# Redesigning a minibinder against a bacterial DUF3109 protein

The surface covered by the binder lay across several strands of a bacterial DUF3109 family protein, taking in the start of the chain, neighbouring loops and part of a helix near the far end. It mixed hydrophobic side chains with charged ones.

Target sequence: MIVVGNKLLSEDIFEVQFSCDIGACQGACCVEGSGGAPLSEEECAILDDIFDDIKPYLRKEGIDVIEKEGLFVVGRDGTLETPLIEDRACVYTTISKNGNVLCGIEQAHREGKIEWKKPISCHLYPIRIKELIDFTALNYHKWSICNSALSCGIARETTVLEFCKEALVRRFGLEWYEEALKTMKVWIDEKNA

Starting binder, 92 residues: NEEEFRRELRRNARQLLRLARRLARENPDADLDELANLFRPYAFILEQIERAAFSGGGFDFDWIDDEEFREAFSLDALLRGFEFEFRRRLNR

This is the structural model for those sequences.
Amino acid sequence: MIVVGNKLLSEDIFEVQFSCDIGACQGACCVEGSGGAPLSEEECAILDDIFDDIKPYLRKEGIDVIEKEGLFVVGRDGTLETPLIEDRACVYTTISKNGNVLCGIEQAHREGKIEWKKPISCHLYPIRIKELIDFTALNYHKWSICNSALSCGIARETTVLEFCKEALVRRFGLEWYEEALKTMKVWIDEKNA
Amino acid sequence: NEEEFRRELRRNARQLLRLARRLARENPDADLDELANLFRPYAFILEQIERAAFSGGGFDFDWIDDEEFREAFSLDALLRGFEFEFRRRLNR
């Protein structure tokens, strides 16, 4: 367990090489999850504000579920999450011309329709976080559907920490990320010595 | 069983404390308050694991029941991380 500020990092965040290749995985993480993407109350309010702008990017099946269940659902433990199409794909998915599953929110953002990229939980993946009382725990999620990302990460020499840079800077700030990056370099150098 | 698990947690806490005392002896110029601050996150994780063991589930520490998080924050991972932080921050 490595400590950077008030964040508790697993060693895998520094040591695992990972780079998502959407062409190889076809957006499987948006489809094969055991539940919806976790949402904050702020993110639920954002979804309310942007829905008309993202709606053209969504699948009909997702829109149908949103009309019945809403833009977000409350899980059994009170956790807010995105609704699912038939207990599988996130309602906010879209299909590319190549048949890849993509995030429709992210597509709308890329085309300049909205300023919000996607839920922070989706942006951080494969990093999962848990909010504790005085600390935030960060771990790398091992998932066999992402095996192509492991091969791609090795070829690109990109760690999980580096792959998730934009998301980590968005969530924790640049100063924290730069400290984490310096800590990783020392950790790796000592392990190789 | 619960009593065996508690013995394991106490053994783990003693091992971590023994490491902290050894490092303090080997580095007599080390600031004891700084050493205590480095130890605090590791002690916090051990306390969270202990609370989860007693609650029987439905506690604020369901992440400890998650096998991925439990494996990632094992005693060995805590010991490696603490020794690394000590060398990096307090070693000359």
């Amino acid at each position: 367990m490595i400590v950077v500020g008030n964040k508790l990092l697993s060693e895998d965040i520094f040591e695992v090489q990972f780079s998502c290749d959407i062409g190889a995985c076809q957006g499987a993480c948006c489809v094969e999850g055991s539940g919806g993407a976790p949402l904050s109350e702020e993110e639920c309010a954002i979804l309310d504000d942007i829905f008309d702008d993202i709606k053209p990017y969504l699948r009909k099946e997702g829109i149908d579920v949103i009309e019945k269940e809403g833009l977000f659902v409350v899980g059994r433990d009170g956790t807010l999450e995105t609704p699912l199409i038939e207990d599988r794909a996130c309602v906010y998915t879209t299909i590319s011309k190549n048949g890849n599953v993509l995030c429709g929110i992210e597509q709308a953002h890329r085309e300049g329709k909205i300023e919000w990229k996607k839920p922070i939980s989706c942006h951080l993946y494969p990093i999962r976080i848990k909010e504790l009382i005085d600390f935030t725990a960060l771990n790398y999620h091992k998932w066999s559907i992402c095996n192509s990302a492991l091969s791609c990460g090795i070829a690109r020499e990109t760690t999980v920490l580096e792959f998730c840079k934009e998301a980590l800077v968005r969530r924790f700030g640049l100063e924290w990320y730069e400290e984490a990056l310096k800590t990783m370099k020392v950790w790796i150098d000592e392990k190789n010595a | 069983n619960e009593e065996e698990f508690r013995r394991e947690l106490r053994r783990n806490a003693r091992q971590l404390l023994r490491l902290a005392r050894r490092l303090a002896r080997e580095n007599p110029d080390a600031d004891l308050d700084e050493l205590a601050n480095l130890f605090r996150p590791y002690a916090f994780i051990l306390e969270q694991i202990e609370r989860a063991a007693f609650s029987g589930g439905g506690f604020d520490f369901d992440w400890i029941d998650d096998e991925e998080f439990r494996e990632a924050f094992s005693l060995d991972a805590l010991l490696r991380g603490f020794e690394f932080e000590f060398r990096r921050r307090l070693n000359r």

All structures and all changes in binding came from computation, not measurement. Each step altered the incumbent, the best design up to that point, and was compared with it.

## Glutamine 48 to asparagine

Changing glutamine 48 to asparagine was predicted to be neutral. Gln48, in the binder's second helix, had no consistent partner, and the shorter amide only grazed target Leu132. The starting design remained the incumbent.

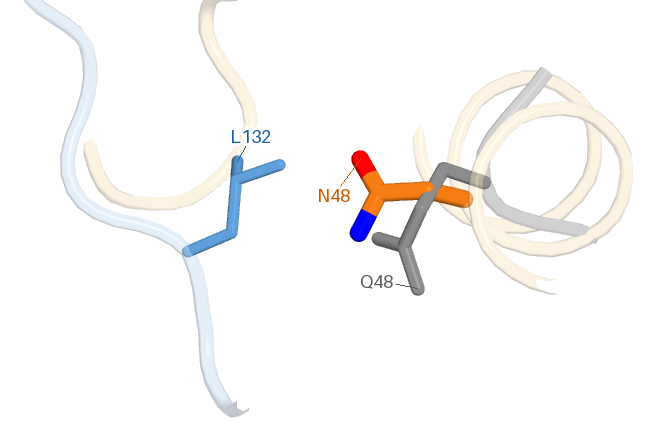
Glutamine 48 to asparagine beside target Leu132, with the old side chain gray, the new one orange and target residues blue. These views use one predicted model apiece and draw its polar contacts as dashes; the text follows the consensus of the predictions, so the two can differ.

## Arginine 89 to lysine

Arginine 89 to lysine left predicted affinity about the same and was not kept. The arginine, in the fourth helix, had only brushed target Val3 and Glu179, so lysine's lack of lasting contacts probably cost little.

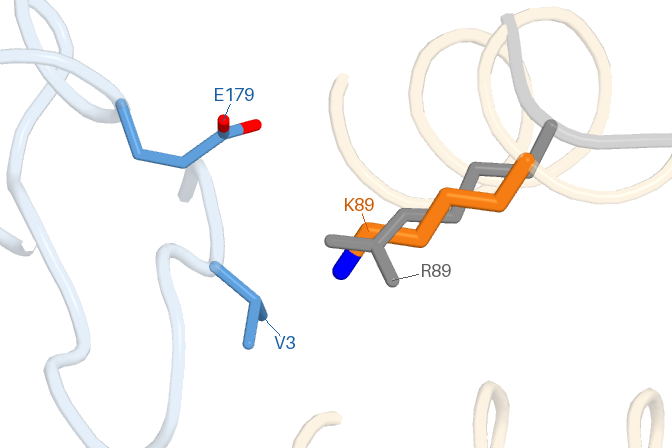
Arginine 89 to lysine, with target Val3 and Glu179.

## Leucine 78 to tryptophan

Leucine 78 to tryptophan gave a far poorer predicted binder and was discarded. Both side chains lay against target Met1 from the fourth helix. Elsewhere, binder Tyr42 lost its hydrogen bond to the Met1 backbone, while Phe44 gained contact with target Asp134. The bulky indole may have fitted badly, though the contacts hardly explained so large a drop.

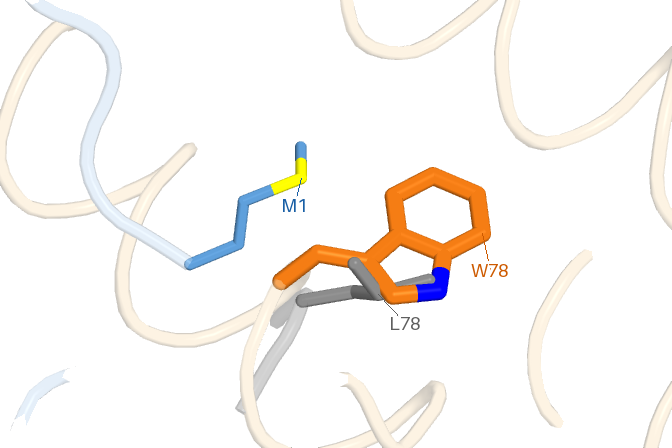
Leucine 78 to tryptophan next to target Met1.

## Tryptophan 63 to threonine and glutamate 85 to histidine

Together, tryptophan 63 to threonine and glutamate 85 to histidine were predicted to be beneficial, and the result became the incumbent. In the binder's long loop, Trp63 had rested on target Lys130 and Leu132; Thr63 instead hydrogen-bonded with Arg128 and the Ile129 backbone. In the fourth helix, Glu85 had skimmed target Ile2 and Val3, whereas His85 lay against Val3 and bonded to its backbone.

The binder also repositioned, bringing its Ile64 onto the target and breaking the salt bridge between its Arg87 and target Glu190. A smaller residue at 63 may have let the loop approach the strand, but neither change could be credited alone.

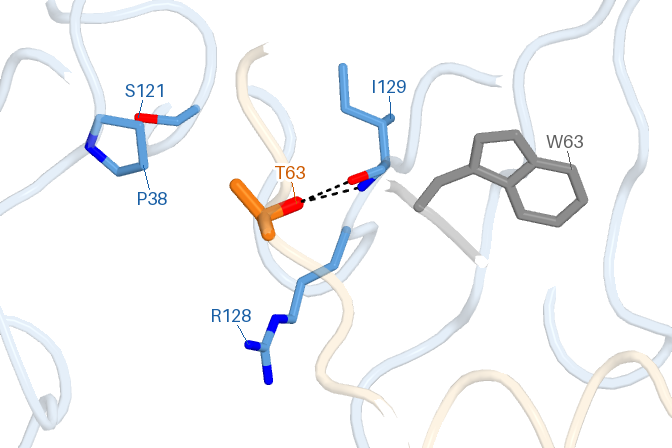
Tryptophan 63 to threonine, with the old binder superimposed on the new pose, near target Pro38, Ser121, Arg128 and Ile129.

## Isoleucine 64 to methionine

With isoleucine 64 changed to methionine, predicted affinity was higher, and this design took over as incumbent. Ile64 had contacted target Arg128, Ile129, Lys130, Ala137 and Asn139, with a backbone hydrogen bond to Ile129. Methionine preserved all this and reached Leu138 too. Nearby, binder Gly57 gained a hydrogen bond to target Lys130, while Phe59 and Asp62 engaged Glu131. The flexible, unbranched side chain plausibly settled better across the strands, helping to seat the loop.

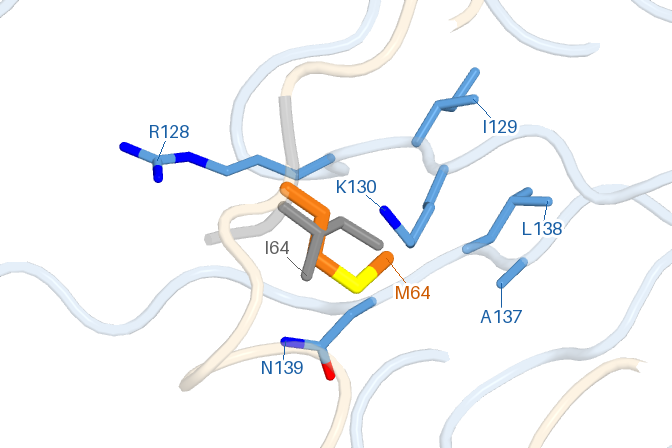
Isoleucine 64 to methionine among target Arg128, Ile129, Lys130, Ala137, Leu138 and Asn139.

## Phenylalanine 59 to lysine and phenylalanine 61 to glutamate

The pairing of phenylalanine 59 to lysine with phenylalanine 61 to glutamate was predicted to be tolerated, but was not adopted. Lys59 retained contact with target Glu131 and gave up Leu132. Glu61 abandoned Leu39, Ser40 and Ile120, only grazing Ile129. Both loop rings therefore seemed dispensable.

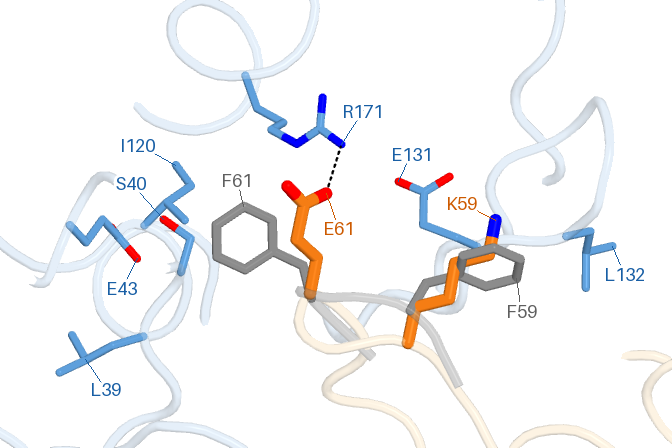
Phenylalanine 59 to lysine and phenylalanine 61 to glutamate, near target Leu39, Ser40, Ile120, Glu131 and Leu132.

## Phenylalanine 61 to leucine and leucine 78 to lysine

Phenylalanine 61 to leucine with leucine 78 to lysine was far inferior by the score and was dropped. Leu61 had no stable target contact, and Lys78 scarcely reached target Met1. The binder moved, and its Gln48 lost the hydrogen bonds it had by then formed to the target's Ile133 and Asp134 backbone. Since position 61 had tolerated glutamate, the likelier cause was a charge replacing leucine beside hydrophobic Met1, though that change was not isolated.

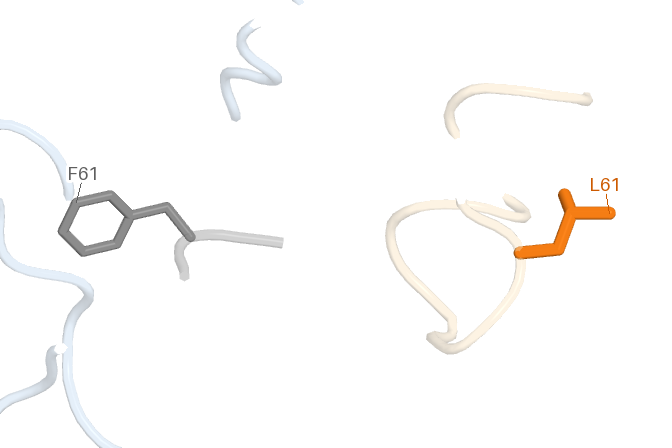
Phenylalanine 61 to leucine, with the old binder superimposed on the new pose and no target residue near enough to draw.

## Tyrosine 42 to histidine and phenylalanine 61 to tyrosine

Predicted affinity hardly moved after tyrosine 42 to histidine and phenylalanine 61 to tyrosine, so the incumbent stood. In the second helix, the smaller His42 ring still met target Val3. Tyr61 exchanged Leu39, Ser40 and Ile120 for Glu131, again suggesting that those contacts mattered little.

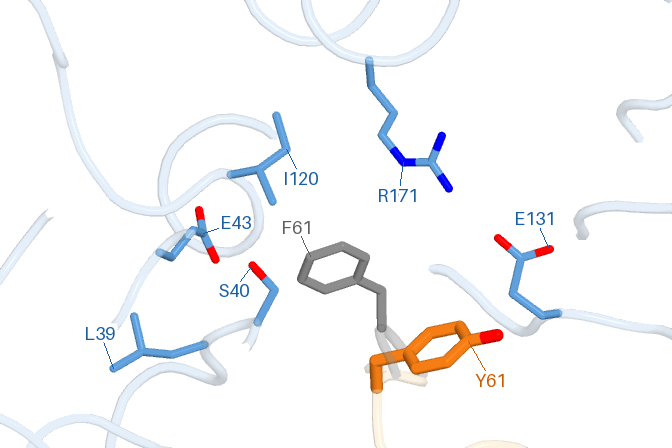
Phenylalanine 61 to tyrosine, with target Leu39, Ser40, Ile120 and Glu131.

## Phenylalanine 61 to tyrosine and alanine 77 to lysine

Combining phenylalanine 61 to tyrosine with alanine 77 to lysine was predicted to be neutral, and neither was retained. This time Tyr61 found no regular partner. Lys77, in the fourth helix, lost alanine's close fit against target Met1 but kept the hydrogen bond between their backbones, which needs no particular side chain.

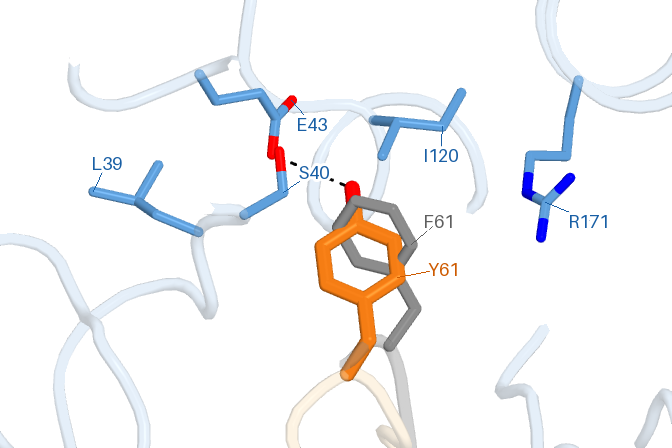
Phenylalanine 61 to tyrosine near target Leu39, Ser40 and Ile120.

## Glycine 57 to alanine and phenylalanine 59 to asparagine

Glycine 57 to alanine plus phenylalanine 59 to asparagine made an equivalent predicted binder, leaving the incumbent in place. Ala57 lost glycine's backbone hydrogen bond to target Lys130, and Asn59 touched Glu131 but no longer Leu132. This stretch of loop appeared forgiving.

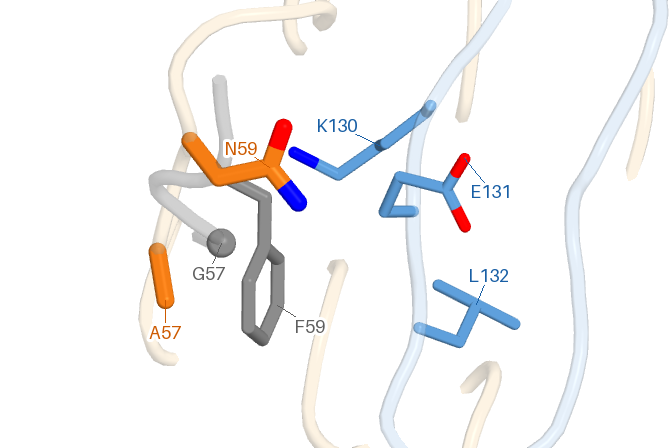
Glycine 57 to alanine and phenylalanine 59 to asparagine, beside target Lys130, Glu131 and Leu132.

## Alanine 77 to proline and histidine 85 to glutamate

Alanine 77 to proline and histidine 85 to glutamate were jointly predicted to be deleterious and were rejected. Pro77 kept only the backbone bond to target Met1, as the tolerated lysine had. Glu85 lost histidine's hydrogen bond and snug contact with Val3. That loss could explain the decline, but so could proline's constraint on the helix.

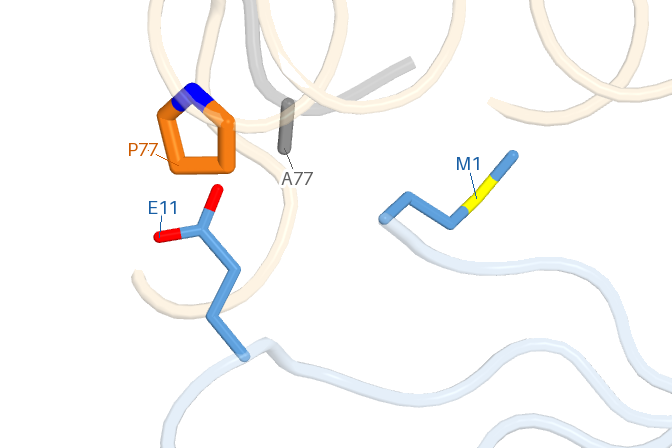
Alanine 77 to proline, with target Met1 and Glu11.

## Phenylalanine 59 to asparagine

On its own, phenylalanine 59 to asparagine was level by the score and was not carried forward. Contact with target Glu131 again survived while that with Leu132 vanished, supporting the view that this ring contributed little.

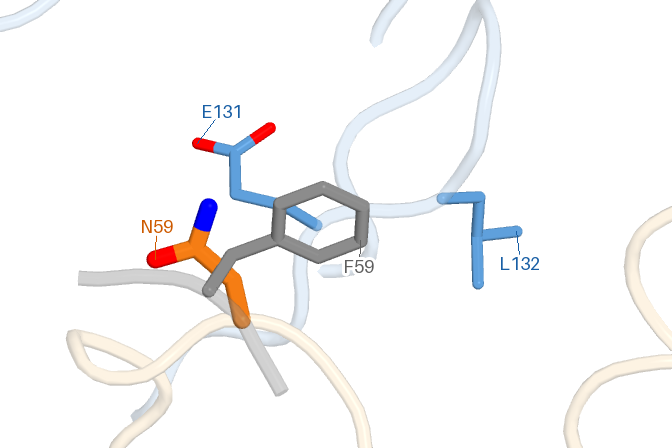
Phenylalanine 59 to asparagine beside target Glu131 and Leu132.

## Histidine 85 to arginine

Histidine 85 to arginine was predicted to be tolerated, without displacing the incumbent. Arginine kept the hydrogen bond to the target's Val3 backbone, although it no longer nestled against that residue and binder Arg88 lost its bonds to target Glu179 and Thr183. Histidine and arginine can both donate a side-chain hydrogen bond, unlike charged glutamate, which may be what this position rewarded.

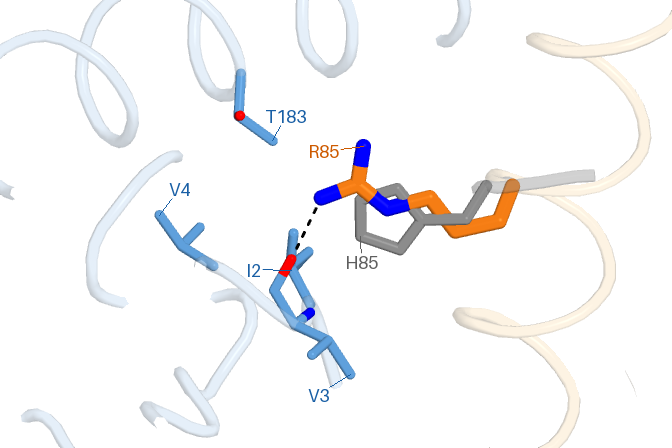
Histidine 85 to arginine near target Ile2, Val3, Val4 and Thr183.

## Phenylalanine 73 to tryptophan

Predicted affinity was lower after phenylalanine 73 to tryptophan, and the change was set aside. From the loop before the fourth helix, Phe73 had fitted among target Met1, Leu8, Ala137, Leu138 and Asn139. Tryptophan kept only Met1 and lay against Leu9 and Ser10 instead, apparently too large for the original site.

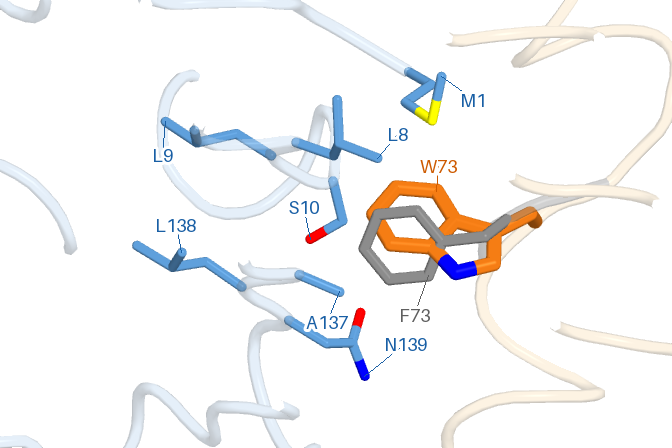
Phenylalanine 73 to tryptophan among target Met1, Leu8, Leu9, Ser10, Ala137, Leu138 and Asn139.

## Phenylalanine 73 to histidine

Phenylalanine 73 to histidine was predicted to be severely damaging and was not kept. His73 touched only target Met1, and the binder shifted, its Ile45 leaving target Val3 and Phe135. With tryptophan too bulky and histidine smaller and more polar, the site seemed to favor both the size and the hydrophobicity of phenylalanine.

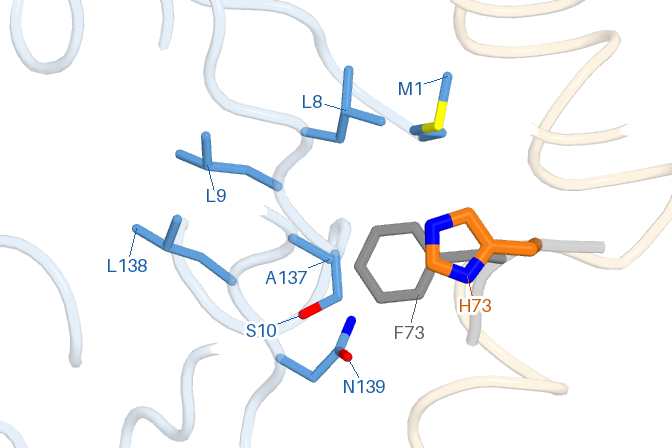
Phenylalanine 73 to histidine, with target Met1, Leu8, Ala137, Leu138 and Asn139.

## Alanine 52 to proline and arginine 80 to histidine

Alanine 52 to proline with arginine 80 to histidine produced a poorer predicted binder, so the incumbent stayed. Pro52 lost alanine's light contact with target Lys130 and Leu132. In the fourth helix, His80 traded a salt bridge with target Glu11 for a hydrogen bond and contact with Trp187. Either the missing charge pair or proline's distortion of the second helix could have been responsible.

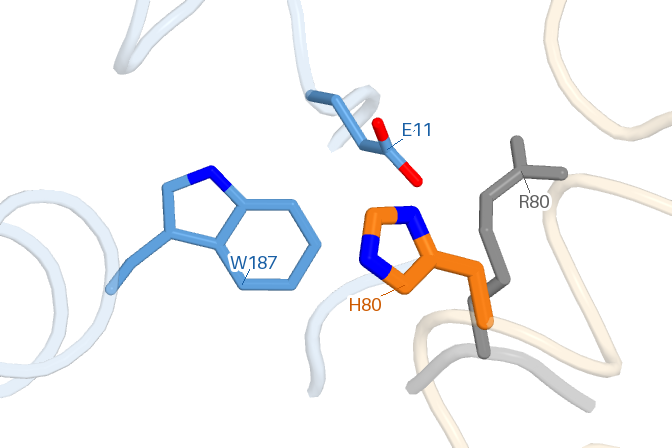
Arginine 80 to histidine, with target Glu11 and Trp187.

## The final design and what the target wants

The best design carried tryptophan 63 to threonine, isoleucine 64 to methionine and glutamate 85 to histidine. It was a far better predicted binder than the start, with a confidently modelled interface.

Final sequence: NEEEFRRELRRNARQLLRLARRLARENPDADLDELANLFRPYAFILEQIERAAFSGGGFDFDTMDDEEFREAFSLDALLRGFEFHFRRRLNR

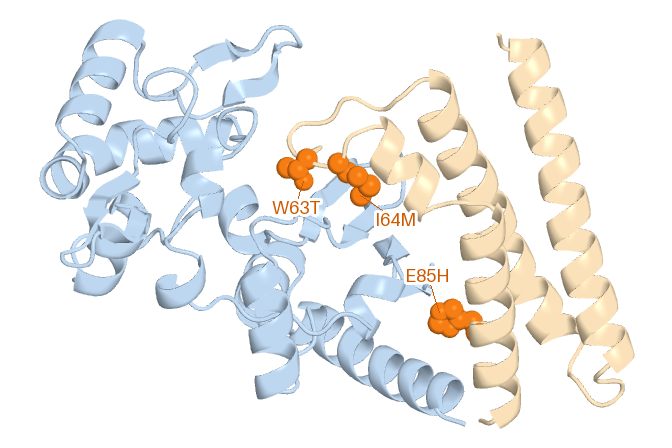
The final complex, with the target pale blue, the binder pale orange and side chains differing from the start as orange spheres.

The predictions favored a binder loop bonded to the target's Ile129 backbone, with threonine at 63 and flexible, hydrophobic methionine at 64. Around target Met1 they favored phenylalanine at binder position 73 and leucine at 78, and beside Val3 a hydrogen-bond donor, histidine or arginine, at 85. The modelled interface also rested on binder Ile45 and Phe84 for hydrophobic contact, Gln48 for hydrogen bonds, and salt bridges from Glu68, Arg80 and Arg88 to target Arg128, Glu11 and Glu179 respectively, though their individual contributions were not established.

Binder positions 57, 59 and 61 appeared permissive. The predictions argued against bulkier or polar replacements at 73 and 78 and, less certainly because they came in pairs, against glutamate at 85, histidine at 80 and prolines in the contacting helices.